Substitutions in a minibinder against a Bacteroidota thioredoxin-like fold domain-containing protein

Target sequence: MIILTFLIIQCKQSREENNSISKNLSIKKNILEQQKKSIRGKKIKSLSDILEDSLKTSNKTIFLYNGFDCGTCIDVGYEISKKIDSLNKSKKVYIISTSANIGRDQLKNSYIDYVYNDEKDLIRKELKFIYTPVFLRLDIEGSIKNVFFPNYNRDFKAEENFILKCVSK

Starting binder sequence: NDEDLAELREFLRQALQRFNRMIKDGASSAELLDFVERIKEILSNVDSEEVKRFIKYLKEQIEKLQ

Backbone model:
């Protein structure tokens, strides 16, 4: 409560920072690109336990989210996941929630496949931190090759480029 | 703009959520300091008083645990 209130008070003070709009135009790029850079090439050892099969990590795509994330961003992630699955069923997306609200999000998005639960938050522990919702495309060795953050402010060209990478051989 | 600030604040919310989860799970002071350094690295190119206050807050919480 107090910490969230502190962040809300900082939002109300944002008017004095309007003069840094050009700097703020780079905030998204800095935060997200730094995270992509820092995790590219890493393997996620906990995936075999979470997915209950180490073979599910090779050349596959992971969609990771928390039920308390931006609801519209979660919905965009489900939409992209369904599109990847429809374009190439051998490149199935594995959806992992870090929260207990799986059924709510799954029903809202009419998602009929299994959604996995990372109850112990092991993926984010291994990566030290990653913003969610996030897509992690894995190469044949299970190493993170591409990172994409679905957002309510849609960049359809970027989404299409990511989808094409996920469905290609 | 307002969307960029909202995204920064959502990042900070998620970072705090993870930090509090680490405390609940019994993370050591060394592990918590390593997490703070990770967050500072991600935010290294963000020139914001809000970020500075957030980092200071996390460090203060670690000191209280000692």
């Amino acid at each position: 409560m107090i910490i969230l209130t502190f962040l809300i008070i900082q939002c109300k003070q944002s008017r004095e920072e309007n003069n840094s709009i050009s700097k703020n135009l780079s905030i998204k790029k800095n935060i997200l690109e730094q995270q992509k850079k820092s995790i590219r090439g890493k393997k996620i050892k906990s995936l075999s336990d979470i997915l209950e099969d180490s073979l599910k990590t090779s050349n596959k795509t992971i969609f990771l989210y928390n039920g308390f994330d931006c609801g519209t961003c979660i919905d965009v992630g489900y939409e992209i996941s369904k599109k990847i699955d429809s374009l190439n069923k051998s490149k199935k997306v594995y959806i992992i929630s870090t929260s207990a609200n799986i059924g709510r999000d799954q029903l809202k998005n009419s998602y009929i496949d299994y959604v996995y639960n990372d109850e112990k938050d092991l993926i984010r522990k291994e990566l030290k931190f990653i913003y969610t919702p996030v897509f992690l495309r894995l190469d044949i060795e299970g190493s993170i090759k591409n990172v994409f953050f679905p957002n309510y402010n849609r960049d359809f060209k970027a989404e299409e480029n990511f989808i094409l990478k996920c469905v290609s051989k | 703009n307002d969307e960029d600030l909202a995204e920064l604040r959502e990042f900070l919310r998620q970072a705090l959520q993870r930090f509090n989860r680490m405390i609940k799970d019994g993370a050591s002071s060394a592990e918590l300091l390593d997490f703070v350094e990770r967050i500072k690295e991600i935010l290294s190119n963000v020139d914001s008083e809000e970020v500075k206050r957030f980092i200071k807050y996390l460090k203060e919480q670690i000191e209280k645990l000692q």

All structures and outcomes here were predicted, and none came from a binding measurement.

Mutant 1 combined p.Glu10Pro, p.Arg13Phe and p.Ile39Arg, and the model expected binding to fall steeply from the reference (the best design so far, here the starting binder). It could not be placed reliably on the target. Glu10 had rested on target Tyr131, Arg13 had bonded to target Asp69 and the Phe68 backbone, and Ile39 had touched target Phe129. Proline may have disrupted the first helix, though the loss of Arg13 or the new charge at 39 could also have mattered.

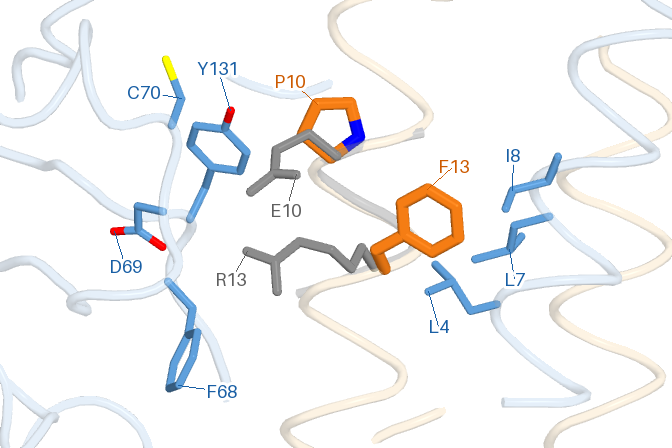
p.Glu10Pro and p.Arg13Phe laid onto the reference pose near target Phe68, Asp69 and Tyr131, with old side chains gray, new ones orange and target residues blue. Only one of the repeated predictions is pictured each time, with dashes for its possible hydrogen bonds; a bond that most other predictions lack is treated as absent in the text.

Carrying p.Arg38Val, p.Leu43Asn and p.Glu50Lys, mutant 2 was probably a much weaker binder than the reference. Its position was uncertain. Arg38 had hydrogen-bonded to target Ser38 and the Phe129 backbone, which a valine side chain cannot do, and polar asparagine seemed a poor substitute for Leu43 against target Ile31. Glu50 had made no lasting target contact.

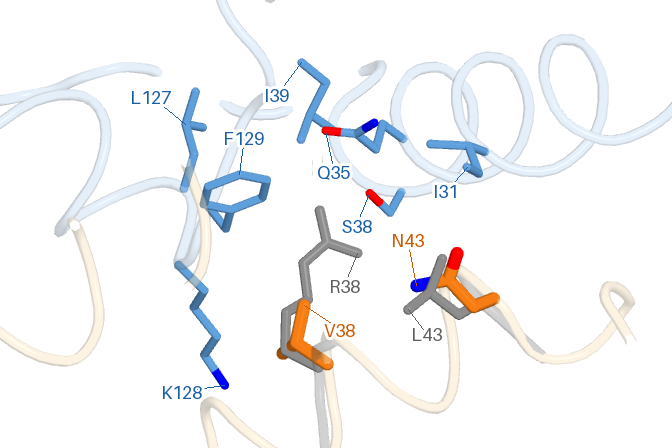
p.Arg38Val and p.Leu43Asn laid onto the reference pose near target Ile31, Ser38, Lys128 and Phe129.

Mutant 3, with p.Asp4Asn, p.Arg13Ile and p.Phe35Leu, looked like a far worse binder in the prediction. No dependable binding arrangement emerged. Asp4 had lain against target Asn24 and Leu25, and Phe35 against target Phe129. Isoleucine could not reproduce the salt bridge from Arg13 to target Asp69, but the effects of the substitutions could not be separated.

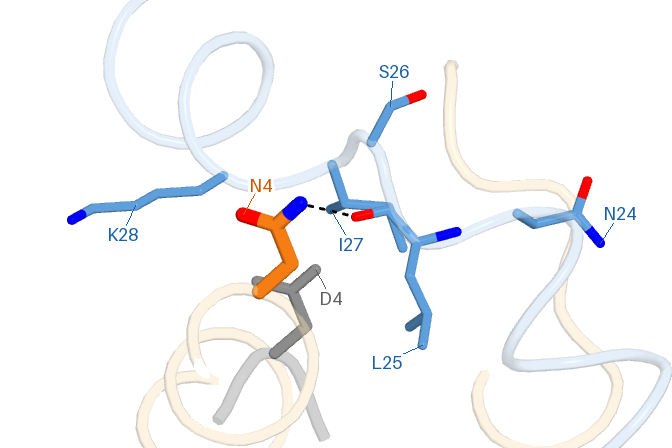
p.Asp4Asn with target Asn24, Leu25, Ile27 and Lys28.

Mutant 4, bearing p.Glu3Arg and p.Asp34Glu, was computed to be a much weaker binder than the reference. Position 3, near the start of the first helix, traded a hydrogen bond to target Asn153 for contact with target Tyr152. Glu34 kept the salt bridge to target Lys128, and binder Arg13 gained contact with target Phe68. These small differences did not explain so large a drop.

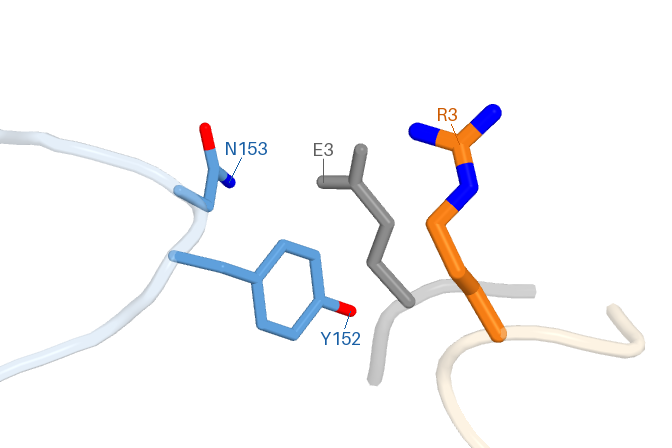
p.Glu3Arg with target Tyr152 and Asn153.

Under p.Arg18His, p.Phe35Val and p.Ser44Lys in mutant 5, predicted affinity went up. His18 replaced a salt bridge to target Asp121 with a hydrogen bond, stayed against target Lys125 and Phe129, and added target Arg124. A mostly neutral ring may have suited those basic neighbours better than arginine. Position 35 moved from target Phe129 to Lys128, while the loop residue 44 still only grazed target Gln34.

The binder also shifted. Its Ala15 took up contact with target Phe129 as Ile39 left it, Arg21 reached target Asp121 and the Thr98 backbone, and Arg13 lost its salt bridge. No single substitution could be credited, and all three were carried into the new reference.

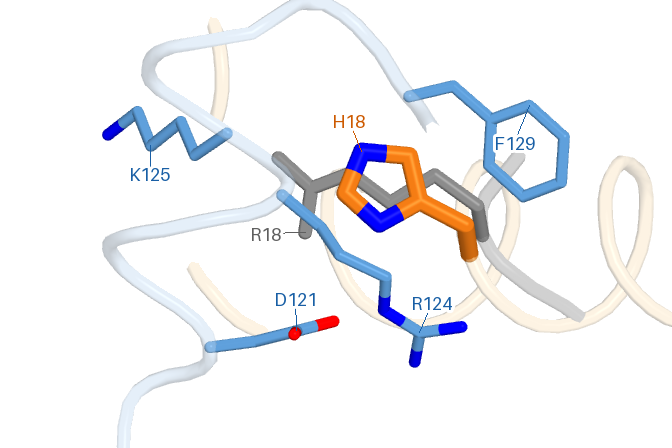
p.Arg18His with target Asp121, Arg124, Lys125 and Phe129.

Mutant 6 applied p.Glu7Gln, p.Ala15Leu and p.Ile42Ala, which yielded a looser binder in the model. Gln7 stayed on target Lys28 and added a hydrogen bond to target Tyr131, and Leu15 still met target Phe129. Ala42, however, scarcely reached the target helix where Ile42 had covered Ile31, Gln34 and Gln35, and binder Val35 came away from target Lys128. Lost packing along the second helix may have outweighed the new bond and a restored salt bridge from binder Arg13.

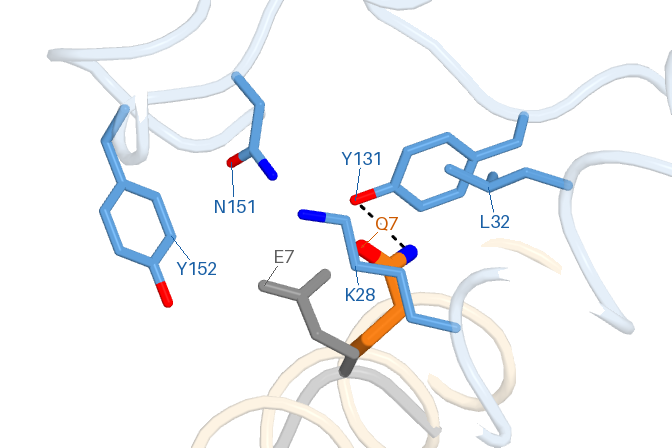
p.Glu7Gln with target Lys28, Leu32 and Tyr131.

For p.Arg13Tyr and p.Ile42Ala, in mutant 7, the model expected a large fall in binding. It found no trustworthy placement. Arg13 had only brushed target Phe68 and Asp69 in this reference, although its charge may still have helped near the aspartate. Alanine at 42 again removed a side chain that had lain across the target helix.

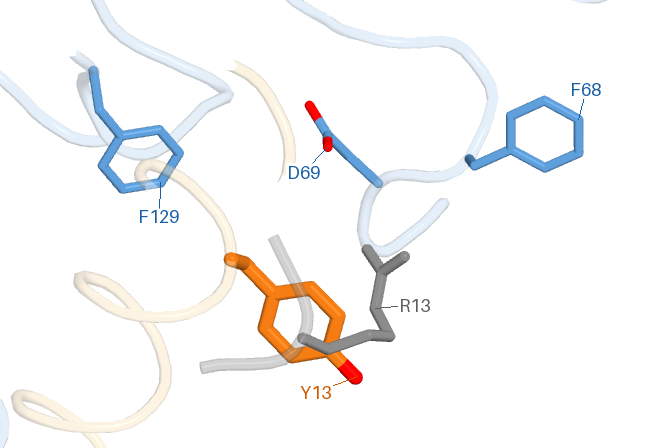
p.Arg13Tyr laid onto the reference pose near target Phe68, Asp69 and Phe129.

With p.Asp34Trp and p.Glu41His, mutant 8 was probably far weaker than the reference. Trp34 touched target Lys128 but could not form the salt bridge, and position 41 remained marginal beside target Gln34. On the first helix, Gln14 lost its hydrogen bond to target Asp69, while Glu10 moved away from that like charge. The bulky ring may have disturbed how the whole binder sat.

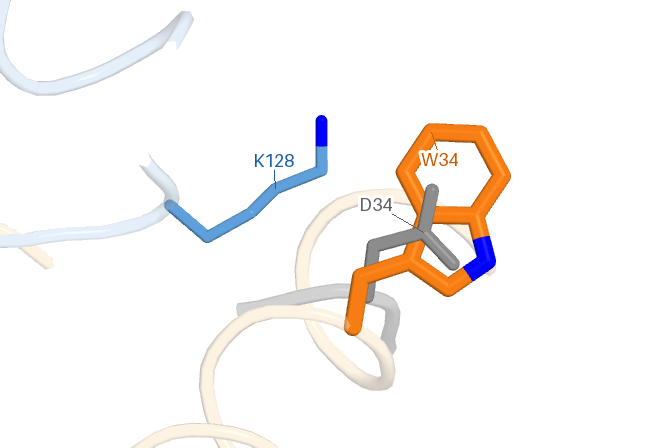
p.Asp34Trp with target Lys128.

The p.Asp34Glu and p.Ile42Met variant, mutant 9, looked in the model like a much poorer binder. Glu34 preserved the salt bridge to target Lys128, and binder Arg38 gained a bond to that residue's backbone. Met42 kept target Gln35 but left Ile31 and Gln34 for Phe129, so a branched side chain may have fitted the target helix better. Glu34 had now appeared in two poor mutants and could also have contributed.

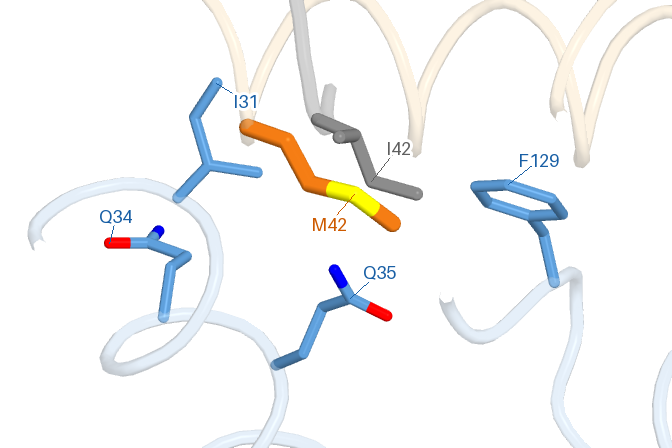
p.Ile42Met with target Ile31, Gln34, Gln35 and Phe129.

Mutant 10, with p.Glu7Trp and p.Arg21Lys, was predicted to be a stronger binder than the reference. Glu7 had rested only on target Lys28, whereas Trp7 spread over target Lys28, Ile31, Leu32 and Tyr131 and hydrogen-bonded to the tyrosine. A large ring with a polar nitrogen plausibly suited this mostly hydrophobic patch.

Lys21 lay against target Lys120 and Asp121. It gave up the arginine's salt bridge to Asp121 and bonds to the target Thr98 and Glu119 backbones, but escaped the like charge of target Arg124. Elsewhere, binder His18 gained a bond to the target Lys128 backbone, and binder Arg38 lost its bonds to target Ser38 and Phe129 and came near target Lys42. Neither substitution was tested alone, and both entered the reference.

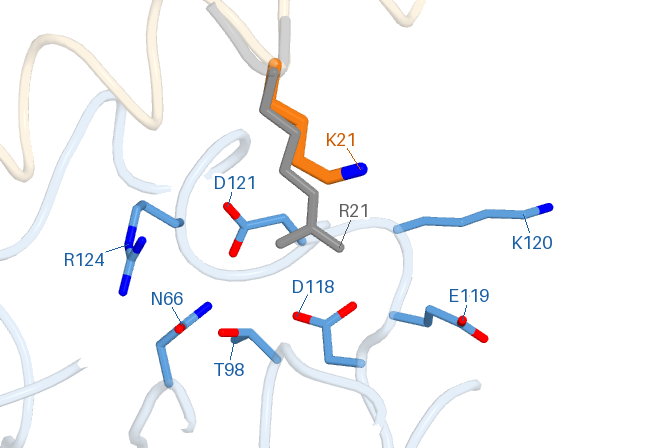
p.Arg21Lys with target Thr98, Glu119, Lys120, Asp121 and Arg124.

Under p.Asp4Ser, p.His18Asn and p.Glu31Phe, the computed affinity of mutant 11 dropped sharply. The binder took a different pose, with Asn18 on target Ile102, Phe31 among target Leu107, Ser110, Tyr111 and Ile112, and Ser4 just reaching target Glu52. Previously, Asp4 had met target Ile27, His18 had bonded to target Asp121, and Glu31 had formed a salt bridge with target Lys125. Losing these anchors while exposing a hydrophobic ring may have drawn it off the site.

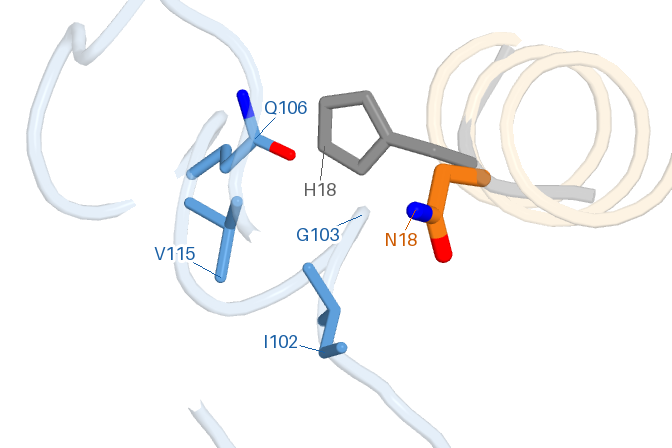
p.His18Asn, with the old binder laid onto the new pose, near target Ile102, Gly103, Gln106 and Val115.

In mutant 12, p.Glu3Leu, p.Glu10Gln and p.Gln17Leu yielded a binder predicted to be about equivalent to the reference, which was kept. Positions 3 and 17 lost faint contacts with target Tyr152, Asn153 and Asn66, and Gln10 skimmed target Tyr131 as the glutamate had. All three sat at the rim, where side-chain identity probably mattered less.

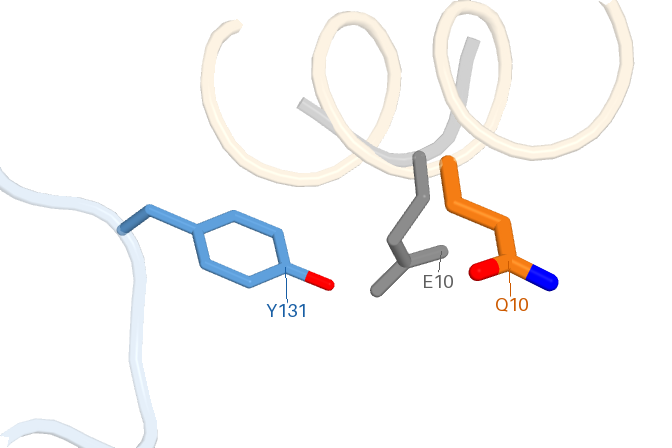
p.Glu10Gln with target Tyr131.

For mutant 13, with p.Glu10Ile, p.Gln14Val and p.Asp25Arg, binding was expected to fall a long way. The model could not settle on a position. Glu10 and Asp25 had been peripheral, near target Tyr131 and Lys120. Gln14 had lain against target Phe129 and Tyr131 while hydrogen-bonding to target Asp69 and the Thr132 backbone. Short, nonpolar valine could not supply those bonds, making it the likeliest cause.

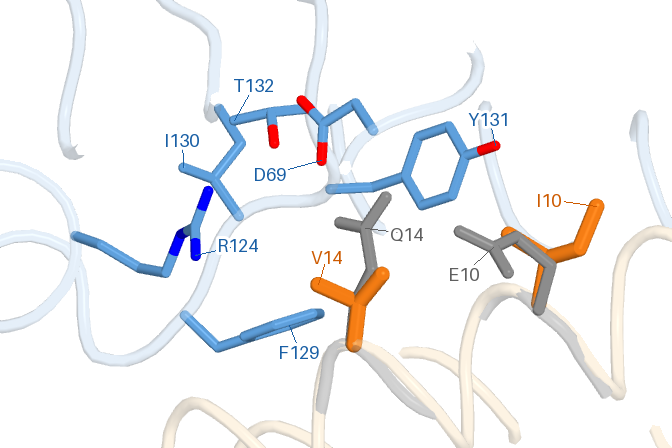
p.Gln14Val and p.Glu10Ile laid onto the reference pose near target Asp69, Phe129, Tyr131 and Thr132.

Carrying p.Phe11Ser and p.Ala15Ile, mutant 14 was probably a much weaker binder. Its placement was unreliable. Phe11 had filled the space among target Ile31, Phe129 and Tyr131, and Ala15 had sat against Phe129. Serine would be expected to leave that hydrophobic centre uncovered, and isoleucine may have crowded the neighbouring spot.

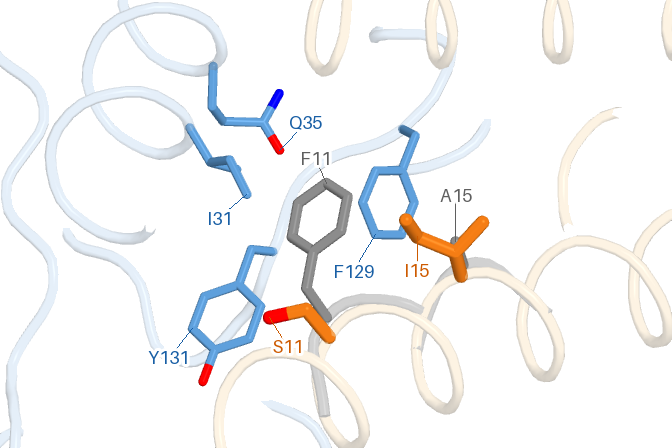
p.Phe11Ser and p.Ala15Ile laid onto the reference pose near target Ile31, Gln35, Phe129 and Tyr131.

Mutant 15, with p.Gln14Val, p.Gln17Ile and p.Asp25Tyr, looked far worse than the reference in the prediction. It had no well-defined bound position. Gln17 and Asp25 had made only glancing contact with target Asn66 and Lys120. A second steep loss with Val14, among different companions, strengthened the inference that the glutamine's hydrogen bonds mattered.

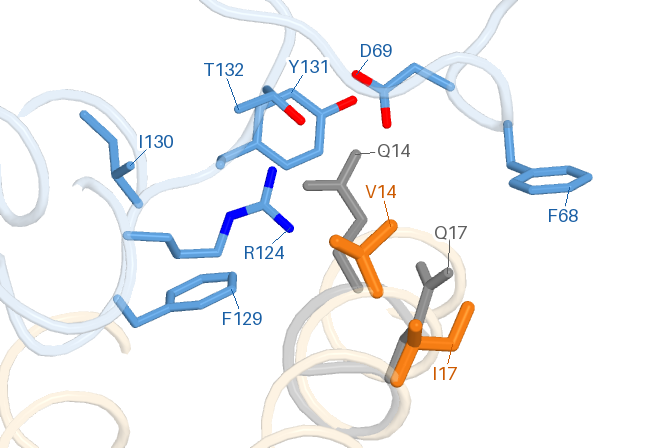
p.Gln14Val and p.Gln17Ile laid onto the reference pose near target Phe68, Asp69, Tyr131 and Thr132.

The p.Phe11Tyr and p.Gln14Ile variant, mutant 16, was modelled as a much weaker binder. It too could not be placed with confidence. Isoleucine, like valine, had no polar group for target Asp69 or Thr132. Tyrosine added a hydroxyl beside target Ile31, Phe129 and Tyr131, but any cost of that was masked by the change at 14.

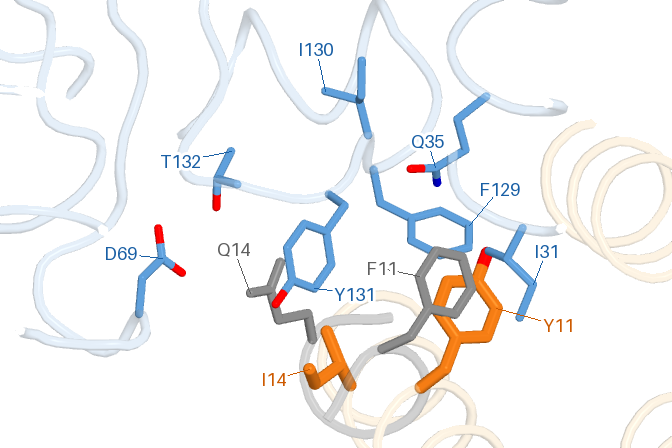
p.Gln14Ile and p.Phe11Tyr with target Ile31, Asp69, Phe129, Tyr131 and Thr132.

Under p.Glu3Lys, p.Arg38Pro and p.Asn45Ser, the predicted affinity of mutant 17 held about steady, and the reference was unchanged. Lys3 and Ser45 lost contacts that had been slight. Pro38 still touched target Lys128, giving up target Ser38 and a bond to the Leu127 backbone but removing a like charge near target Lys42. Binder His18 and Asp34 lost their hold on target Lys128, while binder Glu10, Phe11 and Arg13 gained contacts with target Tyr131, Gln35 and Phe68, respectively. These changes may have balanced, and arginine appeared dispensable at 38.

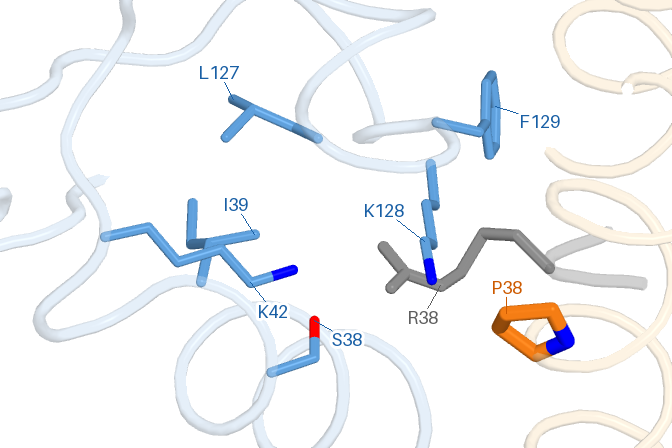
p.Arg38Pro with target Ser38, Lys42, Leu127 and Lys128.

Applied in mutant 18, p.Arg38Asn and p.Ile42Thr yielded a binder computed to be tighter. Asn38 lay against target Lys128 and hydrogen-bonded to its backbone, without placing a positive charge near target Lys42. Thr42, branched like isoleucine, kept target Ile31, Gln34 and Gln35 and added a hydrogen bond to Gln35, which binder Phe11 now also touched. Binder Asp34 lost its salt bridge to target Lys128, and His18 its backbone bond there. The better polar match may have outweighed those losses, though the credit could not be divided. Both substitutions were kept.

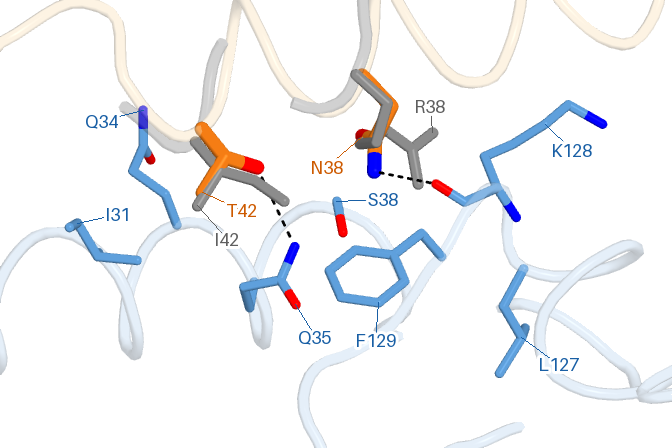
p.Arg38Asn and p.Ile42Thr with target Ile31, Gln34, Gln35, Ser38 and Lys128.

Mutant 18 was the best design overall, carrying p.Glu7Trp, p.Arg18His, p.Arg21Lys, p.Phe35Val, p.Arg38Asn, p.Ile42Thr and p.Ser44Lys. It was predicted to bind far better than the starting binder, with a confidently modelled interface.

Final binder sequence: NDEDLAWLREFLRQALQHFNKMIKDGASSAELLDVVENIKETLKNVDSEEVKRFIKYLKEQIEKLQ

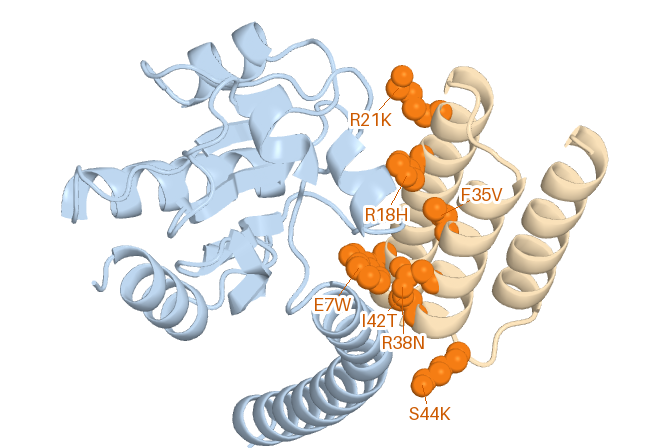
The whole final complex, with the target pale blue, the binder pale orange and side chains that differ from the start as orange spheres.

The predictions favored a first helix with large aromatics at 7 and 11 covering the target's hydrophobic patch of Ile31, Leu32, Phe129 and Tyr131, and a small Ala15 against Phe129. Beside these, they favored Gln14 hydrogen-bonding to target Asp69 and Thr132, His18 bonding to target Asp121, and Lys21 at the edge. Arg13, near target Phe68, was never replaced without a loss. On the second helix, they favored acidic Glu31 at target Lys125, compact Asp34, Val35 and Asn38 around target Lys128, a branched, polar Thr42 at target Gln35, and hydrophobic Leu43, with the loop's Val46, on target Ile31.

Because substitutions always came in groups, the cautions remained inferences. The predictions disfavored nonpolar residues at 14, loss of the ring at 11, alanine or methionine at 42, and larger side chains at 34, where size seemed to matter more than the salt bridge. They also leaned against arginines facing the target's basic residues. Rim positions 3, 10, 17 and 45 tolerated some changes but brought no predicted gain.